# Mutating a minibinder against a glycerophosphodiester phosphodiesterase

The target was a glycerophosphodiester phosphodiesterase from Cyclobacteriaceae.

Target sequence: MKHFLFFAAFSCFLALSGFCQQDFRIHSHNDYLRKAPFWEAFEAGAASIEVDVILQENGLMVAHEKESIQPELTLKSIYLEPISEAKKQGKIVAFGFHLLIDCKTEAYATLDQVVKDASEFEEMLFSSQNPKGLKLIISGNRPKVEDYGKYPEWVFFDYQSMELTSDLPWEKIGMVSLSFSRFSTWKGSGGLPEEDRKKLEDFIALVHSFHKPVRFWASPDGETAWKTFNEMGVDYINTDQPGNARKFFMDL

Starting binder sequence: QNTPEEKALMELMKEQMEEAFERDLRIVFTRSEIDRFLNATDFDEMLELMAKMMKKLLEYAARRQQ

Predicted starting complex, target first:
Amino acid sequence: MKHFLFFAAFSCFLALSGFCQQDFRIHSHNDYLRKAPFWEAFEAGAASIEVDVILQENGLMVAHEKESIQPELTLKSIYLEPISEAKKQGKIVAFGFHLLIDCKTEAYATLDQVVKDASEFEEMLFSSQNPKGLKLIISGNRPKVEDYGKYPEWVFFDYQSMELTSDLPWEKIGMVSLSFSRFSTWKGSGGLPEEDRKKLEDFIALVHSFHKPVRFWASPDGETAWKTFNEMGVDYINTDQPGNARKFFMDL
Amino acid sequence: QNTPEEKALMELMKEQMEEAFERDLRIVFTRSEIDRFLNATDFDEMLELMAKMMKKLLEYAARRQQ
């Protein structure tokens, strides 16, 4: 009796949650610049967490440009090690996010080092035997499309072209993203011009016809823009303010 | 201490909560709230967490109807 009643209550909870569904996801842009890298975005429920990497002699440094490198801030030290430790401690039970790794240095050498570093953590990474494992999406300087299939199961790519064809290696493409400036100069004040909205919606529909998520970067980053992008069906809302975006949609 | 039936129910509820979080609940609940539910090892604790989460979800749903 007691167990049946609580299972029935949980079933009602699931039904209500479906009624409250929101389709969008938060992308924490340049996440390493947050006050608490990784953790601020994770607590906000971000589904995409972005880090810039620069290949140096002594490893993969986390920085936007070479002049801002701090030697102790590496892909391993800020992201891979803390995530692995949190997973082992039960502080992360379900990932619910991918790391998007923006390669600022030469594509093949940088990605080879990403694979080398991430391989140390392979038990938490995605595979056919670990389908809930962490996925890495490679952005920035990427290898040729023909080479995408040569990388481990847990490596996916951010495809950044308007040319979407059926012969692309879609199983290795984790998202499609483009600069917002390709479509509009809108800054997030007032309404998005209707002509620009149509161009964006047509492209979103095209990406969705290949069953992939879409993200626009270099986009306005504020409540009007977030609401507008969500209404158009943008899958990853690009923001430097993951906590504020969560709060805005919570209160909407 | 959990009975075998309680353990089985807890595992089913955790699996379904993971799926619901991925689809529906990212905004309503913090990661800490979800992971705390997923880490519960005591059935009574899980029920208490469920009751709190249901209240929060109902409050959210009520706001969206206004």

All structures and binding outcomes below are computational predictions, and none was measured.

## The target's N-terminal helix and nearby loops

The first variant changed alanine 61 to leucine in binder helix 3, where the alanine only grazed target Leu16 and Cys20. The mutation was predicted to be strongly beneficial, and this variant became the parent sequence. Leu61 rested against target Leu16, Phe19 and Cys20, probably covering a hydrophobic patch that a methyl group could hardly reach.

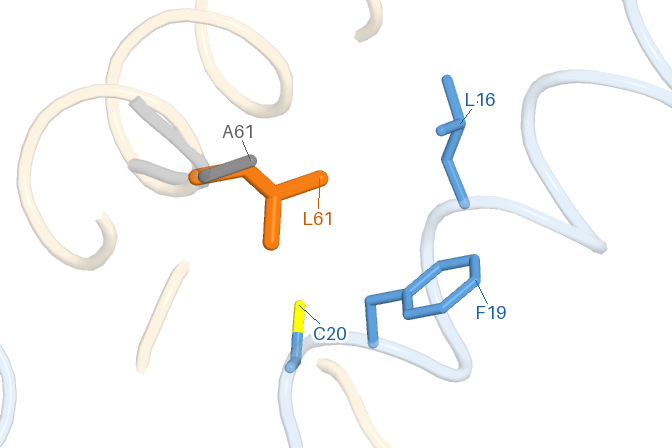
Alanine 61 to leucine, with the old side chain gray, the new one orange, and target Leu16, Phe19 and Cys20 blue. The close-ups each come from a single predicted structure, whose polar contacts are dashed; some don't hold up in repeat predictions, and the text doesn't count them.

Next came glutamate 22 to asparagine in helix 1, where the glutamate made hydrogen bonds involving backbone atoms with target Arg25 and Gly96. This was predicted to be highly deleterious. Asn22 kept only a faint contact with Gly96, and binder Arg26 stopped packing against target Arg25, suggesting that this stretch had loosened in this sequence background.

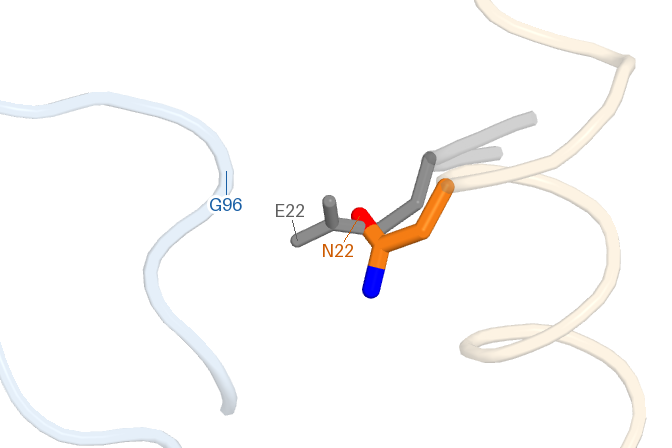
Glutamate 22 to asparagine, beside target Gly96.

Arginine 31 to phenylalanine was paired with methionine 50 to serine. In helix 2, Arg31 had touched target Phe42, Glu43 and Gly45 and hydrogen-bonded to the backbone of Ala94 and Phe95; in helix 3, Met50 had covered target Phe6, Phe10 and Phe13. The pair was predicted to be severely damaging. No reliable binding arrangement emerged, perhaps because hydrogen bond donors and hydrophobic bulk were removed together.

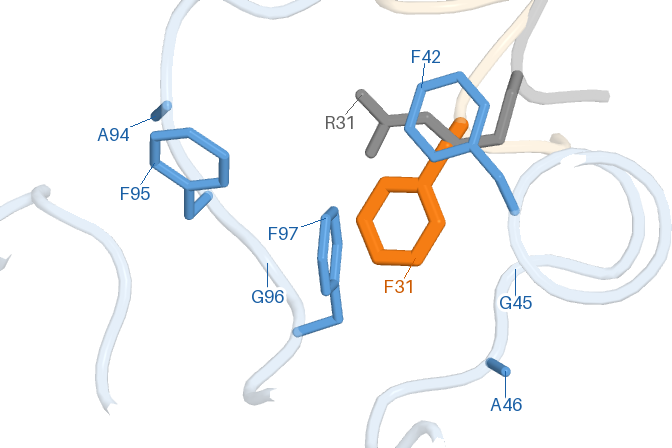
Arginine 31 to phenylalanine, near target Phe42, Gly45, Ala94 and Phe95.

Another variant combined leucine 25 to threonine, leucine 38 to tryptophan and methionine 54 to phenylalanine, one in each helix. Leu25 had contacted target Phe13 and Ser17, Leu38 target Val93, and Met54 target Cys12, Phe13 and Leu16. The set was predicted to be strongly deleterious. The binder could not be placed with confidence, so the contacts offered no explanation.

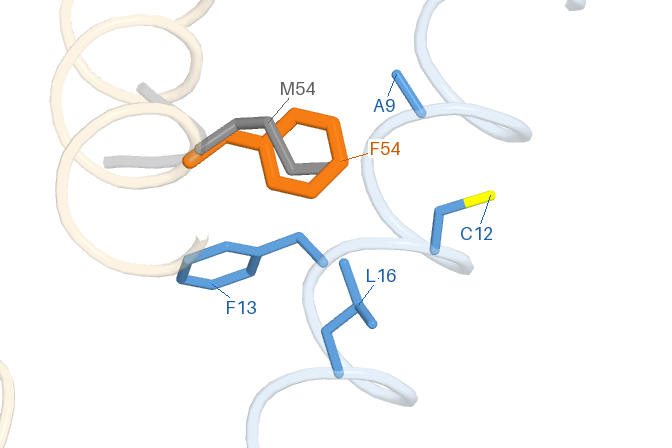
Methionine 54 to phenylalanine, with target Ala9, Cys12, Phe13 and Leu16.

Glutamate 5 to glycine, arginine 26 to isoleucine and arginine 64 to methionine followed. Glu5 and Arg64, near the binder's ends, merely brushed the target, whereas Arg26 lay against target Arg25 and Ala47 and hydrogen-bonded to the backbone of Gly45 and Gly96. These mutations were predicted to be very damaging, and the binding mode became uncertain. Losing those hydrogen bonds may have outweighed any relief of charge repulsion with target Arg25.

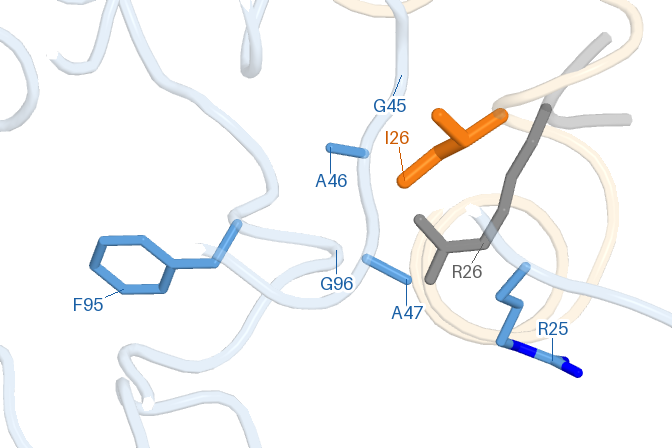
Arginine 26 to isoleucine, among target Arg25, Gly45, Ala47 and Gly96.

Phenylalanine 21 to tyrosine and aspartate 24 to asparagine, in helix 1, accompanied leucine 47 to glutamate in helix 3. Phe21 had no consistent partner, Asp24 touched target Ser17, and Leu47 touched target Phe6. The combination was predicted to be advantageous and was carried forward. Tyr21 grazed target Gly45, Glu47 stayed on target Phe6, and Asn24 reached target Ser17, Cys20 and Gln21. Binder Leu25 and Val28 also gained contact with Cys20. Removing the charge at position 24 may have let helix 1 settle closer, although no mutation was tested alone.

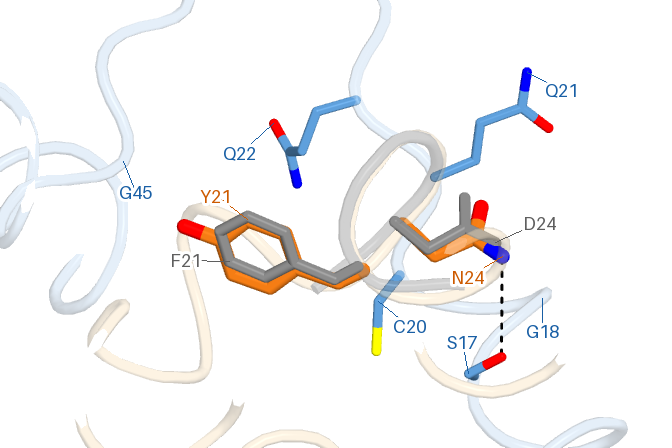
Aspartate 24 to asparagine and phenylalanine 21 to tyrosine, near target Ser17, Cys20, Gln21 and Gly45.

## The target's C-terminal patch and aromatic face

Isoleucine 27 to glycine was tried with phenylalanine 43 to leucine. Near the end of helix 1, Ile27 had nestled among target Gln22, Phe24, Arg246, Phe249 and Met250; Phe43, in helix 3, had met target His3, Phe6 and Phe7. The variant was predicted to be markedly deleterious. Leu43 kept those partners, but Gly27 scarcely reached Phe24 and Met250, making an emptied hydrophobic site the likelier cause.

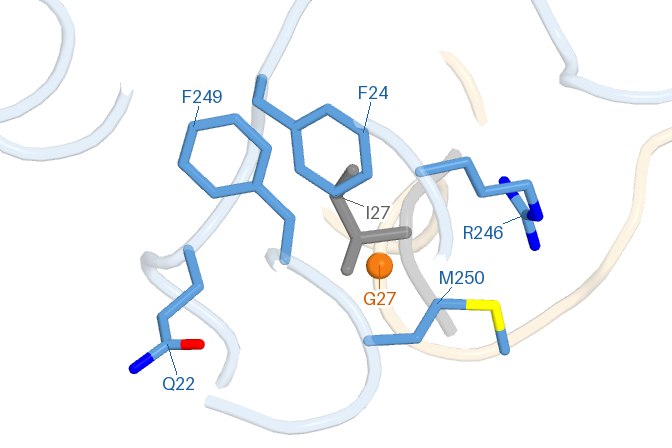
Isoleucine 27 to glycine, with target Gln22, Phe24, Arg246, Phe249 and Met250.

The next mutations were leucine 9 to methionine, glutamate 47 to alanine and arginine 63 to valine. The original residues had contacted target Phe7, Phe6 and the Met250 backbone, respectively. Together the mutations were predicted to be highly damaging. Met9 and Ala47 retained their partners, while Val63 lost the arginine's hydrogen bond, and binder Asn24 and Leu25 left target Cys20. No single loss clearly explained so large an effect.

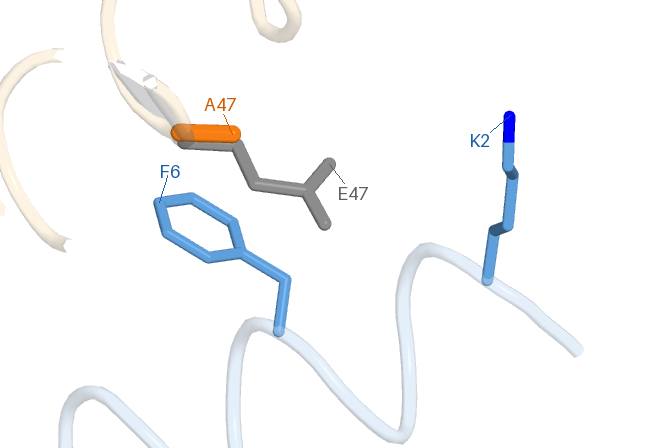
Glutamate 47 to alanine, beside target Lys2 and Phe6.

Methionine 13 to glutamate came with threonine 30 to tryptophan and aspartate 35 to valine. Met13, in helix 1, had lain against target Phe6, Phe7 and Phe10; the loop residue Thr30 had hydrogen-bonded to target Glu43; and Asp35 had made only glancing contacts. This set was predicted to be severely deleterious, leaving no dependable model of the complex. A charge against aromatic rings, or a bulky ring in place of threonine's hydroxyl, could have been responsible.

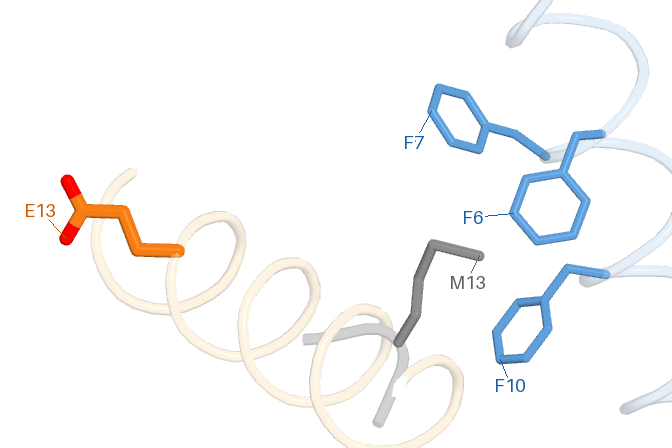
Methionine 13 to glutamate, overlaid on the parent's pose beside target Phe6, Phe7 and Phe10.

Isoleucine 27 to valine and methionine 54 to valine shortened two side chains, one in the site around target Phe24 and Phe249, the other against target Cys12, Phe13 and Leu16. The change was predicted to be strongly damaging. Val27 touched only target Cys20 and Phe24, and Val54 only target Phe13. Valine was apparently too short at one or both positions, and it also tends to destabilize helices.

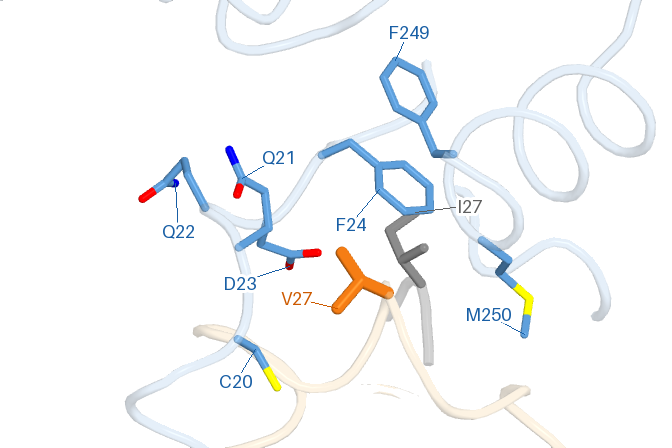
Isoleucine 27 to valine, near target Cys20, Phe24, Phe249 and Met250.

## Along the binder's third helix

Glutamate 22 to asparagine returned, now with methionine 50 to phenylalanine. Glu22 had a backbone hydrogen bond with target Arg25, and Met50 lay on target Phe6, Phe10 and Phe13. The pair was predicted to be beneficial, and both mutations entered the parent sequence. Asn22 kept the bond and packed against target Gly96, while Phe50 added target Ala9 to the three rings. Aromatic packing plausibly helped, given how asparagine had fared alone, but the background had also changed since then.

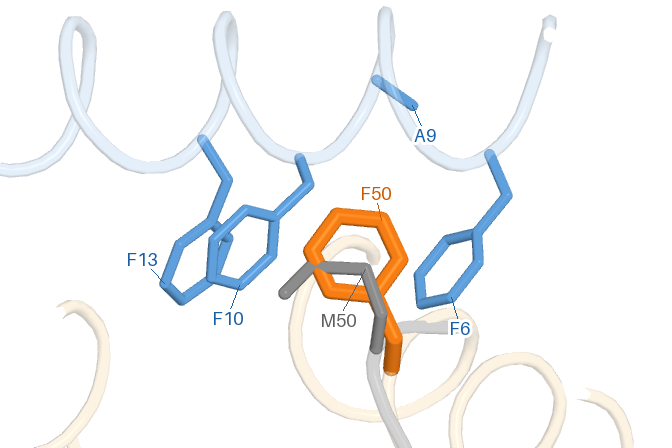
Methionine 50 to phenylalanine, with target Phe6, Ala9, Phe10 and Phe13.

Leucine 9 to methionine, phenylalanine 50 to tryptophan and methionine 53 to valine were then combined. Leu9 had touched target Phe7, Phe50 the aromatic cluster, and Met53 target Phe13. The variant was predicted to be deleterious. All three positions kept their partners, but binder Phe29 lost target Phe13 and binder Tyr60 lost target Met250, so the altered volumes may have shifted the packing.

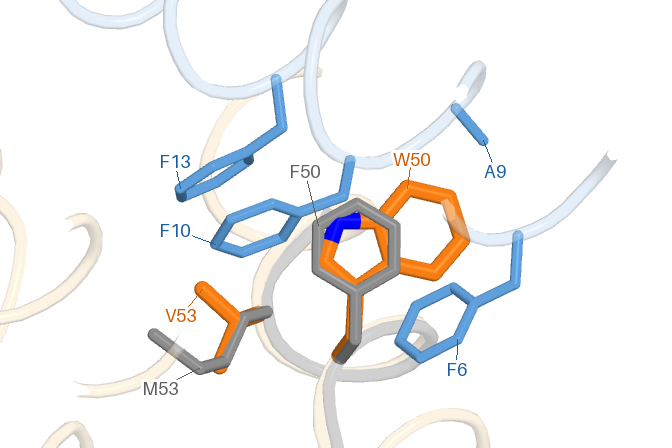
Phenylalanine 50 to tryptophan and methionine 53 to valine, beside target Phe6, Ala9, Phe10 and Phe13.

Glutamate 47 to isoleucine and leucine 57 to tyrosine replaced one residue on target Phe6 and another on target Phe13 and Leu16. They were predicted to be very damaging. Ile47 added target Lys2, and Tyr57 added target Ser17 and a hydrogen bond to the Leu16 backbone. However, binder Glu18 lost its hydrogen bonds to target Val93 and Ala94, suggesting that local gains came at the expense of the fit elsewhere.

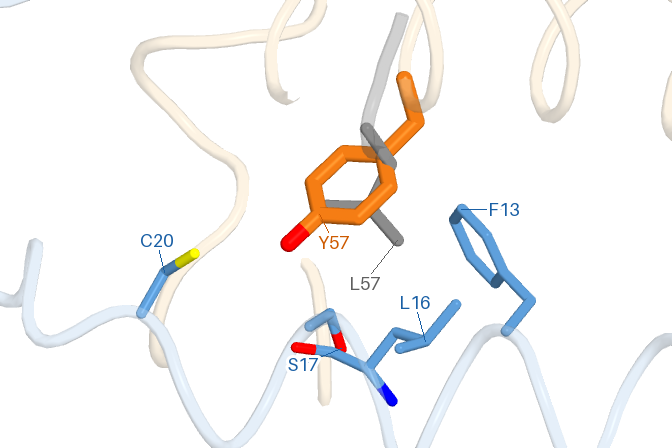
Leucine 57 to tyrosine, with target Phe13, Leu16, Ser17 and Cys20.

Methionine 54 to leucine was paired with arginine 63 to lysine. Met54 had touched target Phe13, and Arg63 had hydrogen-bonded to the backbone of target Met250. The result was predicted to be roughly neutral, and the parent sequence was retained. Leu54 preserved the hydrophobic contact, while Lys63 only skimmed target Met250 and Asp251, implying that this hydrogen bond was dispensable here.

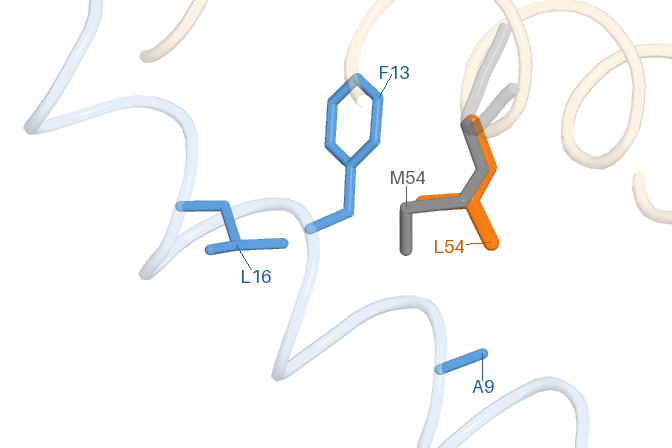
Methionine 54 to leucine, near target Ala9, Phe13 and Leu16.

Phenylalanine 43 to tyrosine and arginine 64 to alanine altered opposite ends of helix 3. Phe43 had contacted target His3 and Phe7, and Arg64 had hydrogen-bonded to the backbone of target Phe249. This variant was predicted to be strongly deleterious. Tyr43 met target His3 and Phe6, Ala64 had no lasting contact, and binder Arg23 and Asn24 lost hydrogen bonds to the target. Either mutation might have changed how the binder sat.

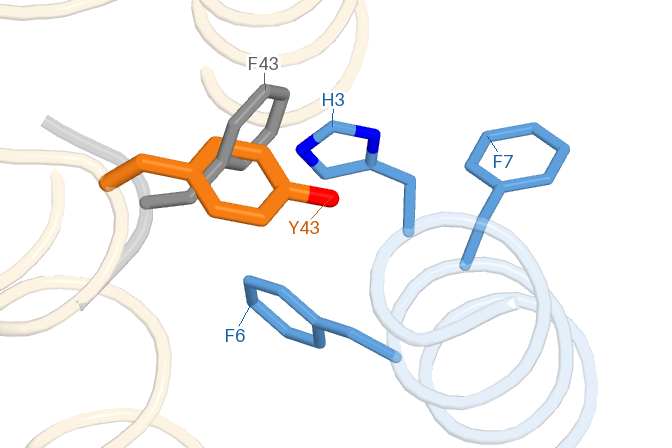
Phenylalanine 43 to tyrosine, beside target His3, Phe6 and Phe7.

## The interface as a whole

The best design carried Tyr21, Asn22, Asn24, Glu47, Phe50 and Leu61, a set predicted to be highly advantageous relative to the start.

Final binder sequence: QNTPEEKALMELMKEQMEEAYNRNLRIVFTRSEIDRFLNATDFDEMEELFAKMMKKLLEYLARRQQ

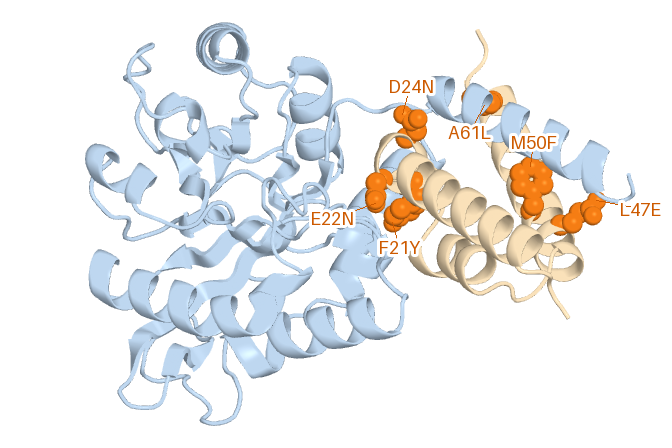
The final complex, with the target pale blue, the binder pale orange, and side chains that differ from the start as orange spheres.

The predictions favored hydrophobic coverage of the target's N-terminal helix: binder Met13, Phe43 and Phe50 against its phenylalanines, methionine or leucine at position 54, and leucines at 25, 57 and 61. They also favored binder Ile27 reaching target Phe24, Phe249 and Met250, a neutral amide at 24, and arginines at 26 and 31 to bond with the backbone of target loops.

They disfavored variants that shrank position 27, put serine at 50 or a charge at 13, enlarged Phe50 or Leu57, or replaced Arg26, Arg31 or Arg64 with nonpolar residues. Most of these preferences were inferred from combined mutations; only Leu61 was predicted to be beneficial in isolation.